# Designing a nanobody against a STAS/SEC14 domain-containing protein

Target, a STAS/SEC14 domain-containing protein from Halobacteria: MAETERKPESQRAEQEWSLYVEDGVVIAEFPEGMPTERSEFEKVNQRFETLASRPDVHAHLSWLKMDKALSKDVFEKAQEAAKMGLEYDITKWVMVSDGIKNMALRSKISDISGVETNTANTFSEGMEWAQR

Starting nanobody, numbered sequentially along the chain: QVQLQESGGGLVQPGGSLRLSCAASGFTFEDRKTYWVRQAPEKGLEWVSTIGKRRKKQYYKDSVKGRFTVSRDNAKNTLYLQMNSLKPEDAAQYYCATRRGSPSSMRYRGQGTQVTVSS

Predicted complex (target, then binder):
Amino acid sequence: MAETERKPESQRAEQEWSLYVEDGVVIAEFPEGMPTERSEFEKVNQRFETLASRPDVHAHLSWLKMDKALSKDVFEKAQEAAKMGLEYDITKWVMVSDGIKNMALRSKISDISGVETNTANTFSEGMEWAQR
Amino acid sequence: QVQLQESGGGLVQPGGSLRLSCAASGFTFEDRKTYWVRQAPEKGLEWVSTIGKRRKKQYYKDSVKGRFTVSRDNAKNTLYLQMNSLKPEDAAQYYCATRRGSPSSMRYRGQGTQVTVSS
Repeated sequence: MAETERKPESQRAEQEWSLYVEDGVVIAEFPEGMPTERSEFEKVNQRFETLASRPDVHAHLSWLKMDKALSKDVFEKAQEAAKMGLEYDITKWVMVSDGIKNMALRSKISDISGVETNTANTFSEGMEWAQR
Repeated sequence: QVQLQESGGGLVQPGGSLRLSCAASGFTFEDRKTYWVRQAPEKGLEWVSTIGKRRKKQYYKDSVKGRFTVSRDNAKNTLYLQMNSLKPEDAAQYYCATRRGSPSSMRYRGQGTQVTVSS
């Protein structure tokens, strides 16, 4: 195993969520095994708000790699983030997963006036839609 | 016609402090999201900080959080960036910025003010 510090951001723990910006899109990666308590999603939303405040961001992609069903707390926190994102002109939300989780989350986000939503099965498809 | 004028840059040693100012005309800062961005040689324009219109929340790029503070004086229609604990990587031309009614891109910024950090 390499001992160097040449790959700080690419060596995240397999169970850590991450948020970053690519091509005007705030991407949230939610890996299998991440903590899912309410306080963890409070941290997610704080990070989202910071990135959403950037002048070059207009869309959000949720990348749901977890296999567990999404809880009520997750849905509530996602709705809070979407409402907050509208204050910063984040008007497009795409949910990416290889199952029905993207449809359930989309349903909850679609309740929010002013947010255009979609689902995708792959990251590439999701990013393509988010950039339109 | 929106105009922005940055000032307060200069030469400081690592660990030093500077306070940048951005005077605005043609709009009021409290009506718009406004930004500090910077550009170093070999890099594109880099976001530094945002101050929101209605909620007055402040947001920072990770590498400056805790060292930089954005603020606004509404009576003077002036935006400020207090920069403490300056590092060589903070050296750049600094601009304040706003958008012209469109969510897609930044439209207005001033001429910028240079911050140089010498070792």

Every structure and binding outcome here comes from computation rather than experiment.

## CDR2 and the other binding loops

Problem 1. What happens to binding when the binder carries Y59R in CDR2?

Solution. Binding is predicted to deteriorate. The binder's Tyr59 hydrogen-bonds to target Glu49 and Tyr88 and rests against both, along with Thr50 and Ser53. With arginine, no reliable complex emerges. Although arginine could pair with a glutamate, it probably cannot replace the ring's packing. The starting design remains the parent, the best design so far.

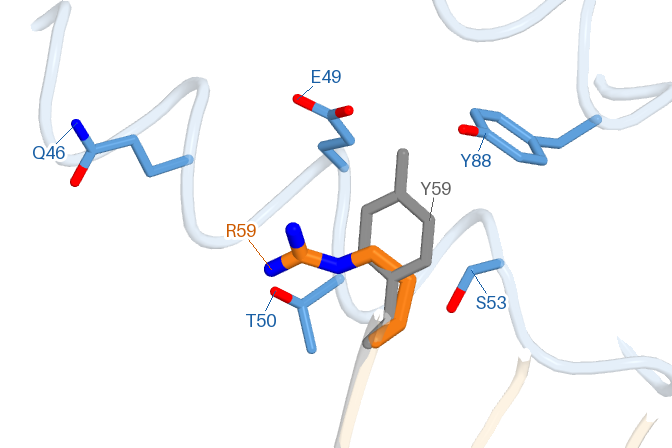
Y59R near target Glu49, Thr50, Ser53 and Tyr88, with the old side chain gray, the new one orange and target residues blue. Only one of the repeated predictions is pictured each time, with dashes for its possible hydrogen bonds; a bond that most other predictions lack is treated as absent in the text.

Problem 2. Is S104D, in CDR3, expected to increase affinity?

Solution. No, a decrease is expected, and the swap is dropped. The binder's Ser104 has no lasting contact with the target, yet aspartate leaves the binding mode uncertain. The contacts do not explain this loss.

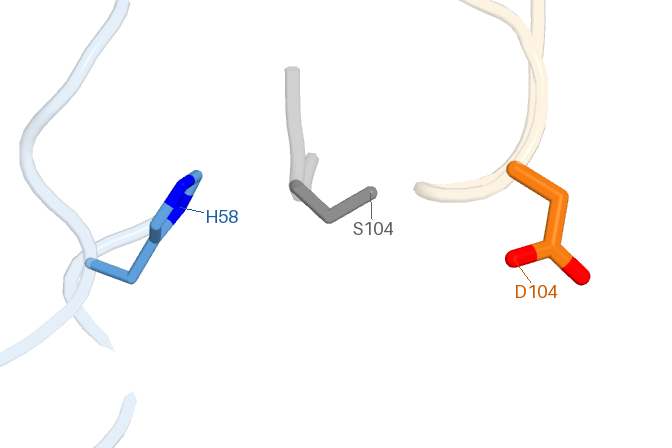
S104D overlaid on the parent's pose, with target His58.

Problem 3. My budget covers only variants that improve binding. Does Y59P qualify?

Solution. It doesn't; predicted binding goes down, so the binder keeps Tyr59. The variant has no dependable placement. Proline lacks the hydroxyl and aromatic ring that engage target Glu49 and Tyr88, and it may also distort the CDR2 backbone.

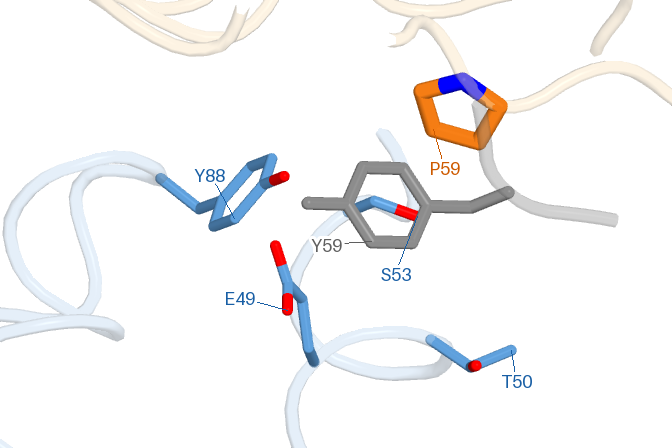
Y59P with target Glu49, Thr50, Ser53 and Tyr88.

Problem 4. How does binding respond to T50L in CDR2?

Solution. It is predicted to weaken, and the parent stands. The binder's Thr50 sits against target Ser53 and hydrogen-bonds to its backbone. Leucine yields no convincing complex, plausibly because its side chain is bulkier and cannot form that bond.

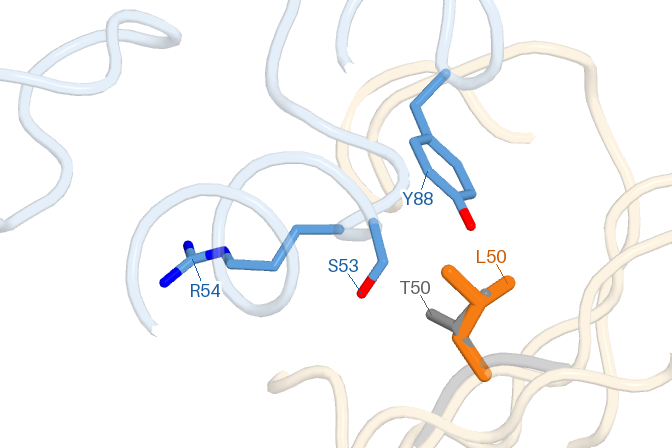
T50L overlaid on the parent's pose, with target Ser53, Arg54 and Tyr88.

Problem 5. Should we expect higher affinity from Y35V in CDR1?

Solution. No, lower affinity is expected, so tyrosine stays. The binder's Tyr35 lies against Pro55 in a target loop, whereas the valine variant cannot be placed with confidence. Aromatic rings stack well on proline, and valine probably offers too little surface.

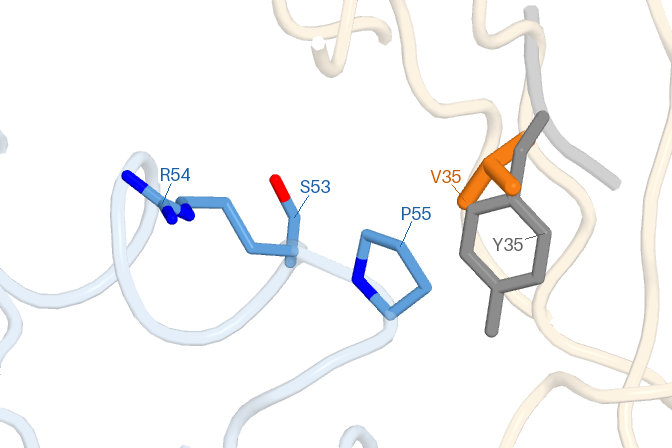
Y35V with target Ser53, Arg54 and Pro55.

Problem 6. If only improvements get funded, does Y59V qualify?

Solution. It doesn't; modelled binding falls, and the parent is unchanged. No trustworthy arrangement replaces the tyrosine's contacts with target Glu49, Thr50, Ser53 and Tyr88. Together, the arginine, proline and valine results suggest that this helical surface favors a broad ring with a polar tip.

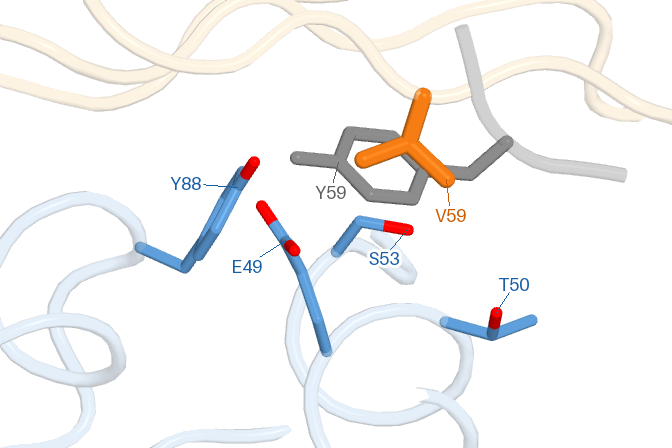
Y59V with target Glu49, Thr50, Ser53 and Tyr88.

## CDR3 and the surface around target Pro55

Problem 7. What happens when the binder carries S105R in CDR3?

Solution. Predicted binding stays about level, and the swap is not kept. Neither serine nor arginine touches the target consistently. The neighboring binder residue Met106 loses its contact with target Pro55, apparently at little cost.

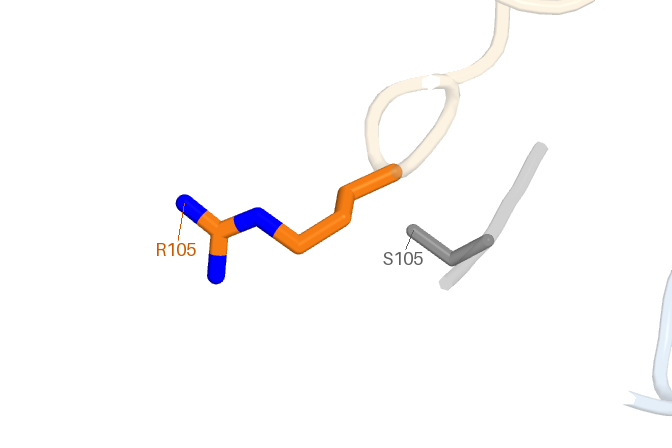
S105R with the parent overlaid on the variant's pose and no target residue close enough to draw.

Problem 8. Is R99K, in CDR3, expected to raise affinity?

Solution. Yes, an increase is expected, and this variant becomes the parent. The binder's Arg99 forms a salt bridge with target Asp89 and a hydrogen bond to the backbone of target Pro55. Lysine keeps both and also nestles against the proline. Its slimmer side chain may fit better while supplying the same charge.

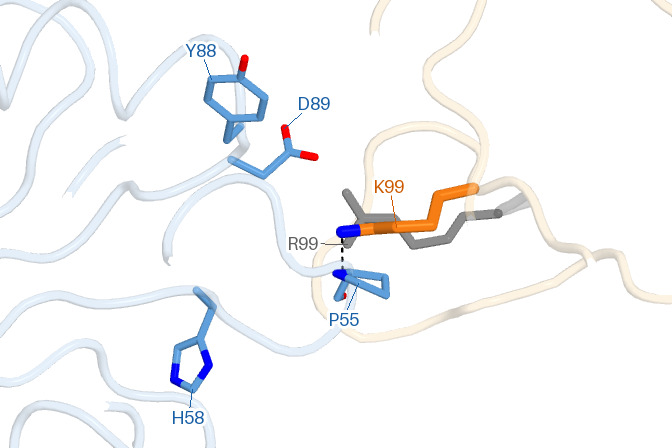
R99K with target Pro55, His58, Tyr88 and Asp89.

Problem 9. On this new parent, does Y35V earn a place in a budget reserved for improvements?

Solution. It doesn't; predicted binding drops sharply, and the swap is discarded. Valine touches target Pro55 as tyrosine does, but the binder shifts. Its Lys33 and Lys99 lose their hydrogen bonds to the target backbone at Glu87 and Pro55, respectively. The larger ring may therefore help set the binder's position.

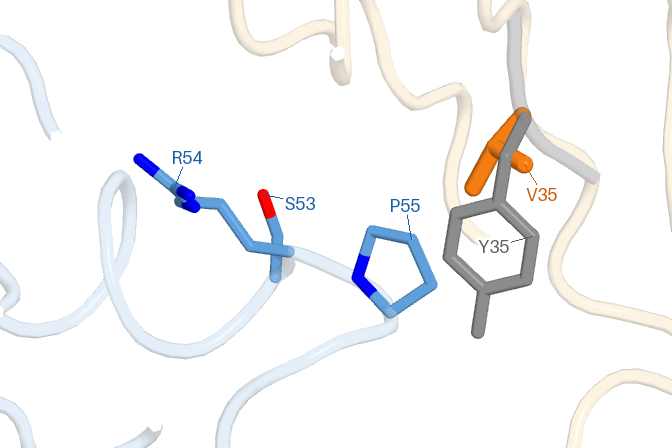
Y35V beside target Ser53, Arg54 and Pro55.

Problem 10. What does R107L, in CDR3, do to binding?

Solution. Binding is predicted to improve greatly, making R99K/R107L the parent. The binder's Arg107 has no stable partner on the target, whereas Leu107 settles against target Pro55. A nonpolar side chain suits proline's hydrocarbon ring. The binder's Lys99 gives up its hydrogen bond to that proline's backbone, so the new packing seems to outweigh the lost bond.

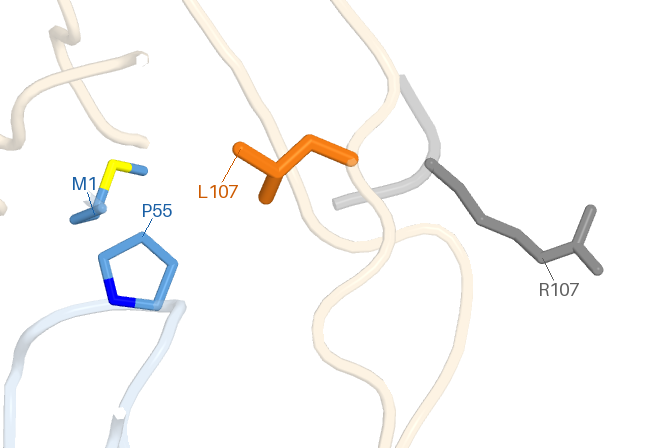
R107L with target Met1 and Pro55.

Problem 11. Is P103G, also in CDR3, expected to increase affinity?

Solution. No, little change is expected, so the binder retains Pro103. Proline leans on target Asp89, while glycine hydrogen-bonds to it through the binder's backbone. Elsewhere, binder Lys61 gains packing and a salt bridge with target Glu5. Glycine's flexibility may offset these gains, though the contacts alone cannot show that.

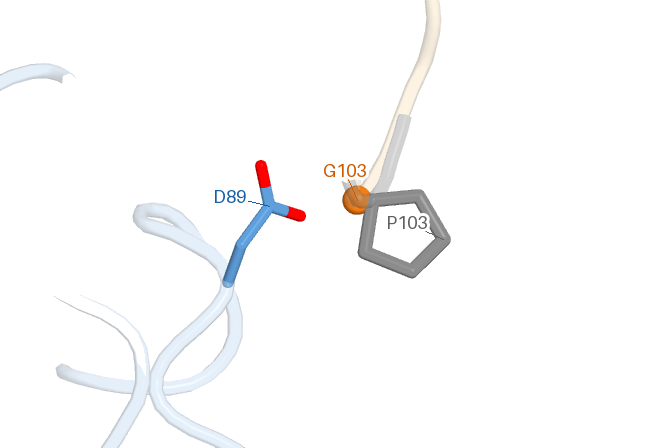
P103G with target Asp89.

## CDR1 and its target partners

Problem 12. I can pay only for tighter binders. Does Y35M qualify?

Solution. It doesn't; computed binding falls steeply, and the parent stays. The tyrosine's contact with target Pro55 gives way to a complex too uncertain to interpret. Methionine is hydrophobic but flexible, which suggests that nonpolar character alone cannot replace a flat ring.

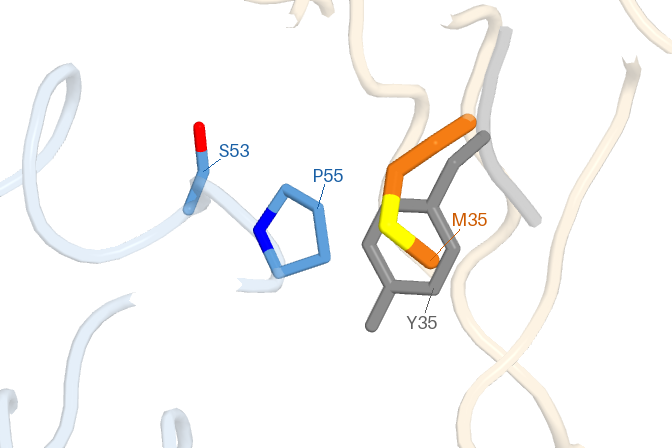
Y35M with target Ser53 and Pro55.

Problem 13. What happens to binding with K33Y in CDR1?

Solution. It is predicted to stay roughly level, and the swap is set aside. The binder's Lys33 hydrogen-bonds to the backbone of target Glu87 and rests against target Tyr88. Tyrosine also hydrogen-bonds to Glu87 and lies against both residues, but the extra contact brings no evident benefit.

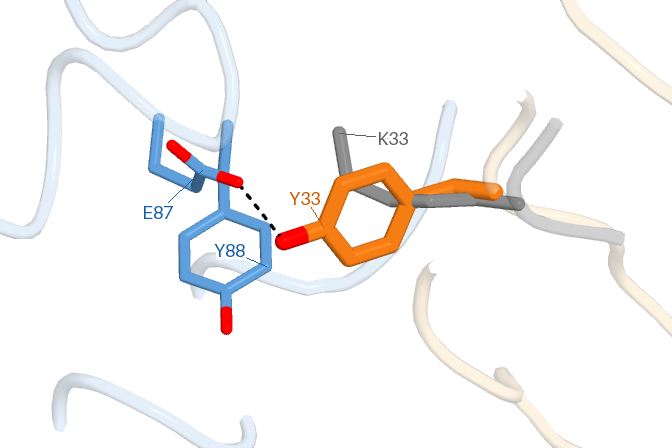
K33Y with target Glu87 and Tyr88.

Problem 14. Is K33N expected to strengthen binding?

Solution. Yes, a gain is expected, and K33N/R99K/R107L becomes the parent. Like lysine, asparagine hydrogen-bonds to the backbone of target Glu87 and touches target Tyr88. Meanwhile, binder Tyr59 loses its hydrogen bond to Tyr88. These contacts do not account for the gain, although a short, neutral side chain may cost less to hold in place and shield from water.

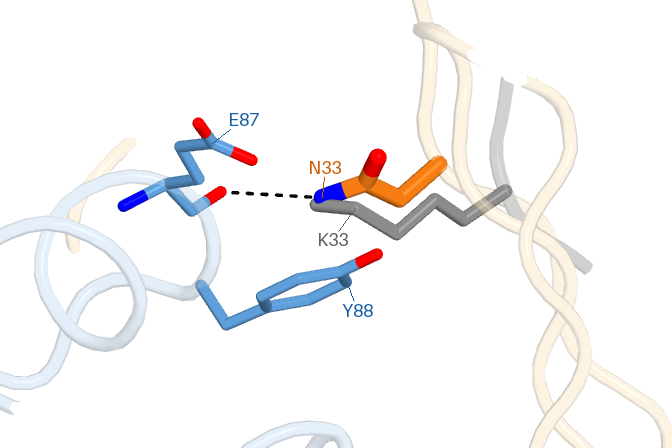
K33N with target Glu87 and Tyr88.

Problem 15. With funds only for improved binding, does Y35K qualify?

Solution. It doesn't; predicted binding is far weaker, so the binder keeps Tyr35 against target Pro55. Lysine produces no credible bound arrangement. Like valine and methionine, it lacks an aromatic face, and its charge is probably a poor match for proline.

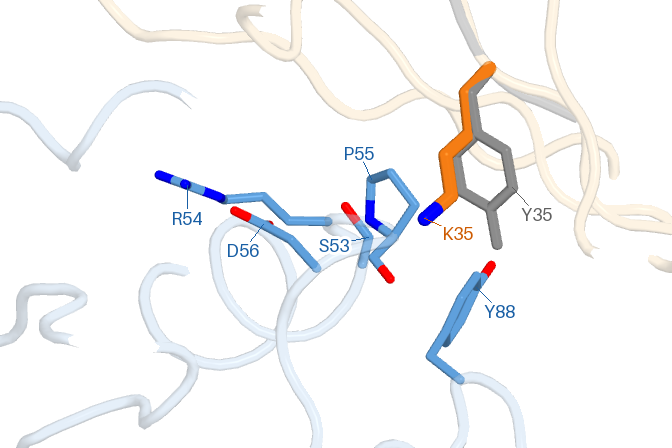
Y35K overlaid on the parent's pose, with target Ser53, Arg54, Pro55, Asp56 and Tyr88.

## The whole interface

The best design carries K33N/R99K/R107L and is predicted to bind far better than the starting nanobody.

Its sequence: QVQLQESGGGLVQPGGSLRLSCAASGFTFEDRNTYWVRQAPEKGLEWVSTIGKRRKKQYYKDSVKGRFTVSRDNAKNTLYLQMNSLKPEDAAQYYCATKRGSPSSMLYRGQGTQVTVSS

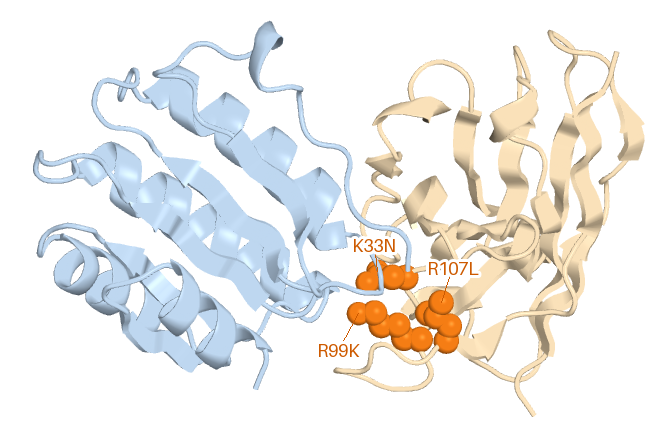
The final complex, with the target pale blue, the binder pale orange and the K33N/R99K/R107L side chains as orange spheres.

The predictions favor aromatic and nonpolar packing around target Pro55. The binder supplies it through Tyr35, Leu107, the hydrocarbon stem of Lys99 and framework Trp47, which is not varied here. Along the target's helix from Glu49 to Ser53, they favor keeping the binder's Tyr59 and the small, hydrogen-bonding Thr50. Beside target Glu87 and Tyr88, a compact, neutral asparagine at binder position 33 fares best of the residues tried.

Complementary charges complete the modelled interface. Binder Lys99 pairs with target Asp89, which binder Ser102 and Pro103 also touch. Binder Lys57 pairs with target Glu49, and binder Asp62 with target Arg47, though no round tests these two pairs.

The predictions argue against removing the rings at binder positions 35 and 59, placing leucine at 50 or introducing aspartate at 104. They give no reason to add contacts for their own sake, and instead favor preserving both tyrosines while fitting side chains closely around the target's Pro55.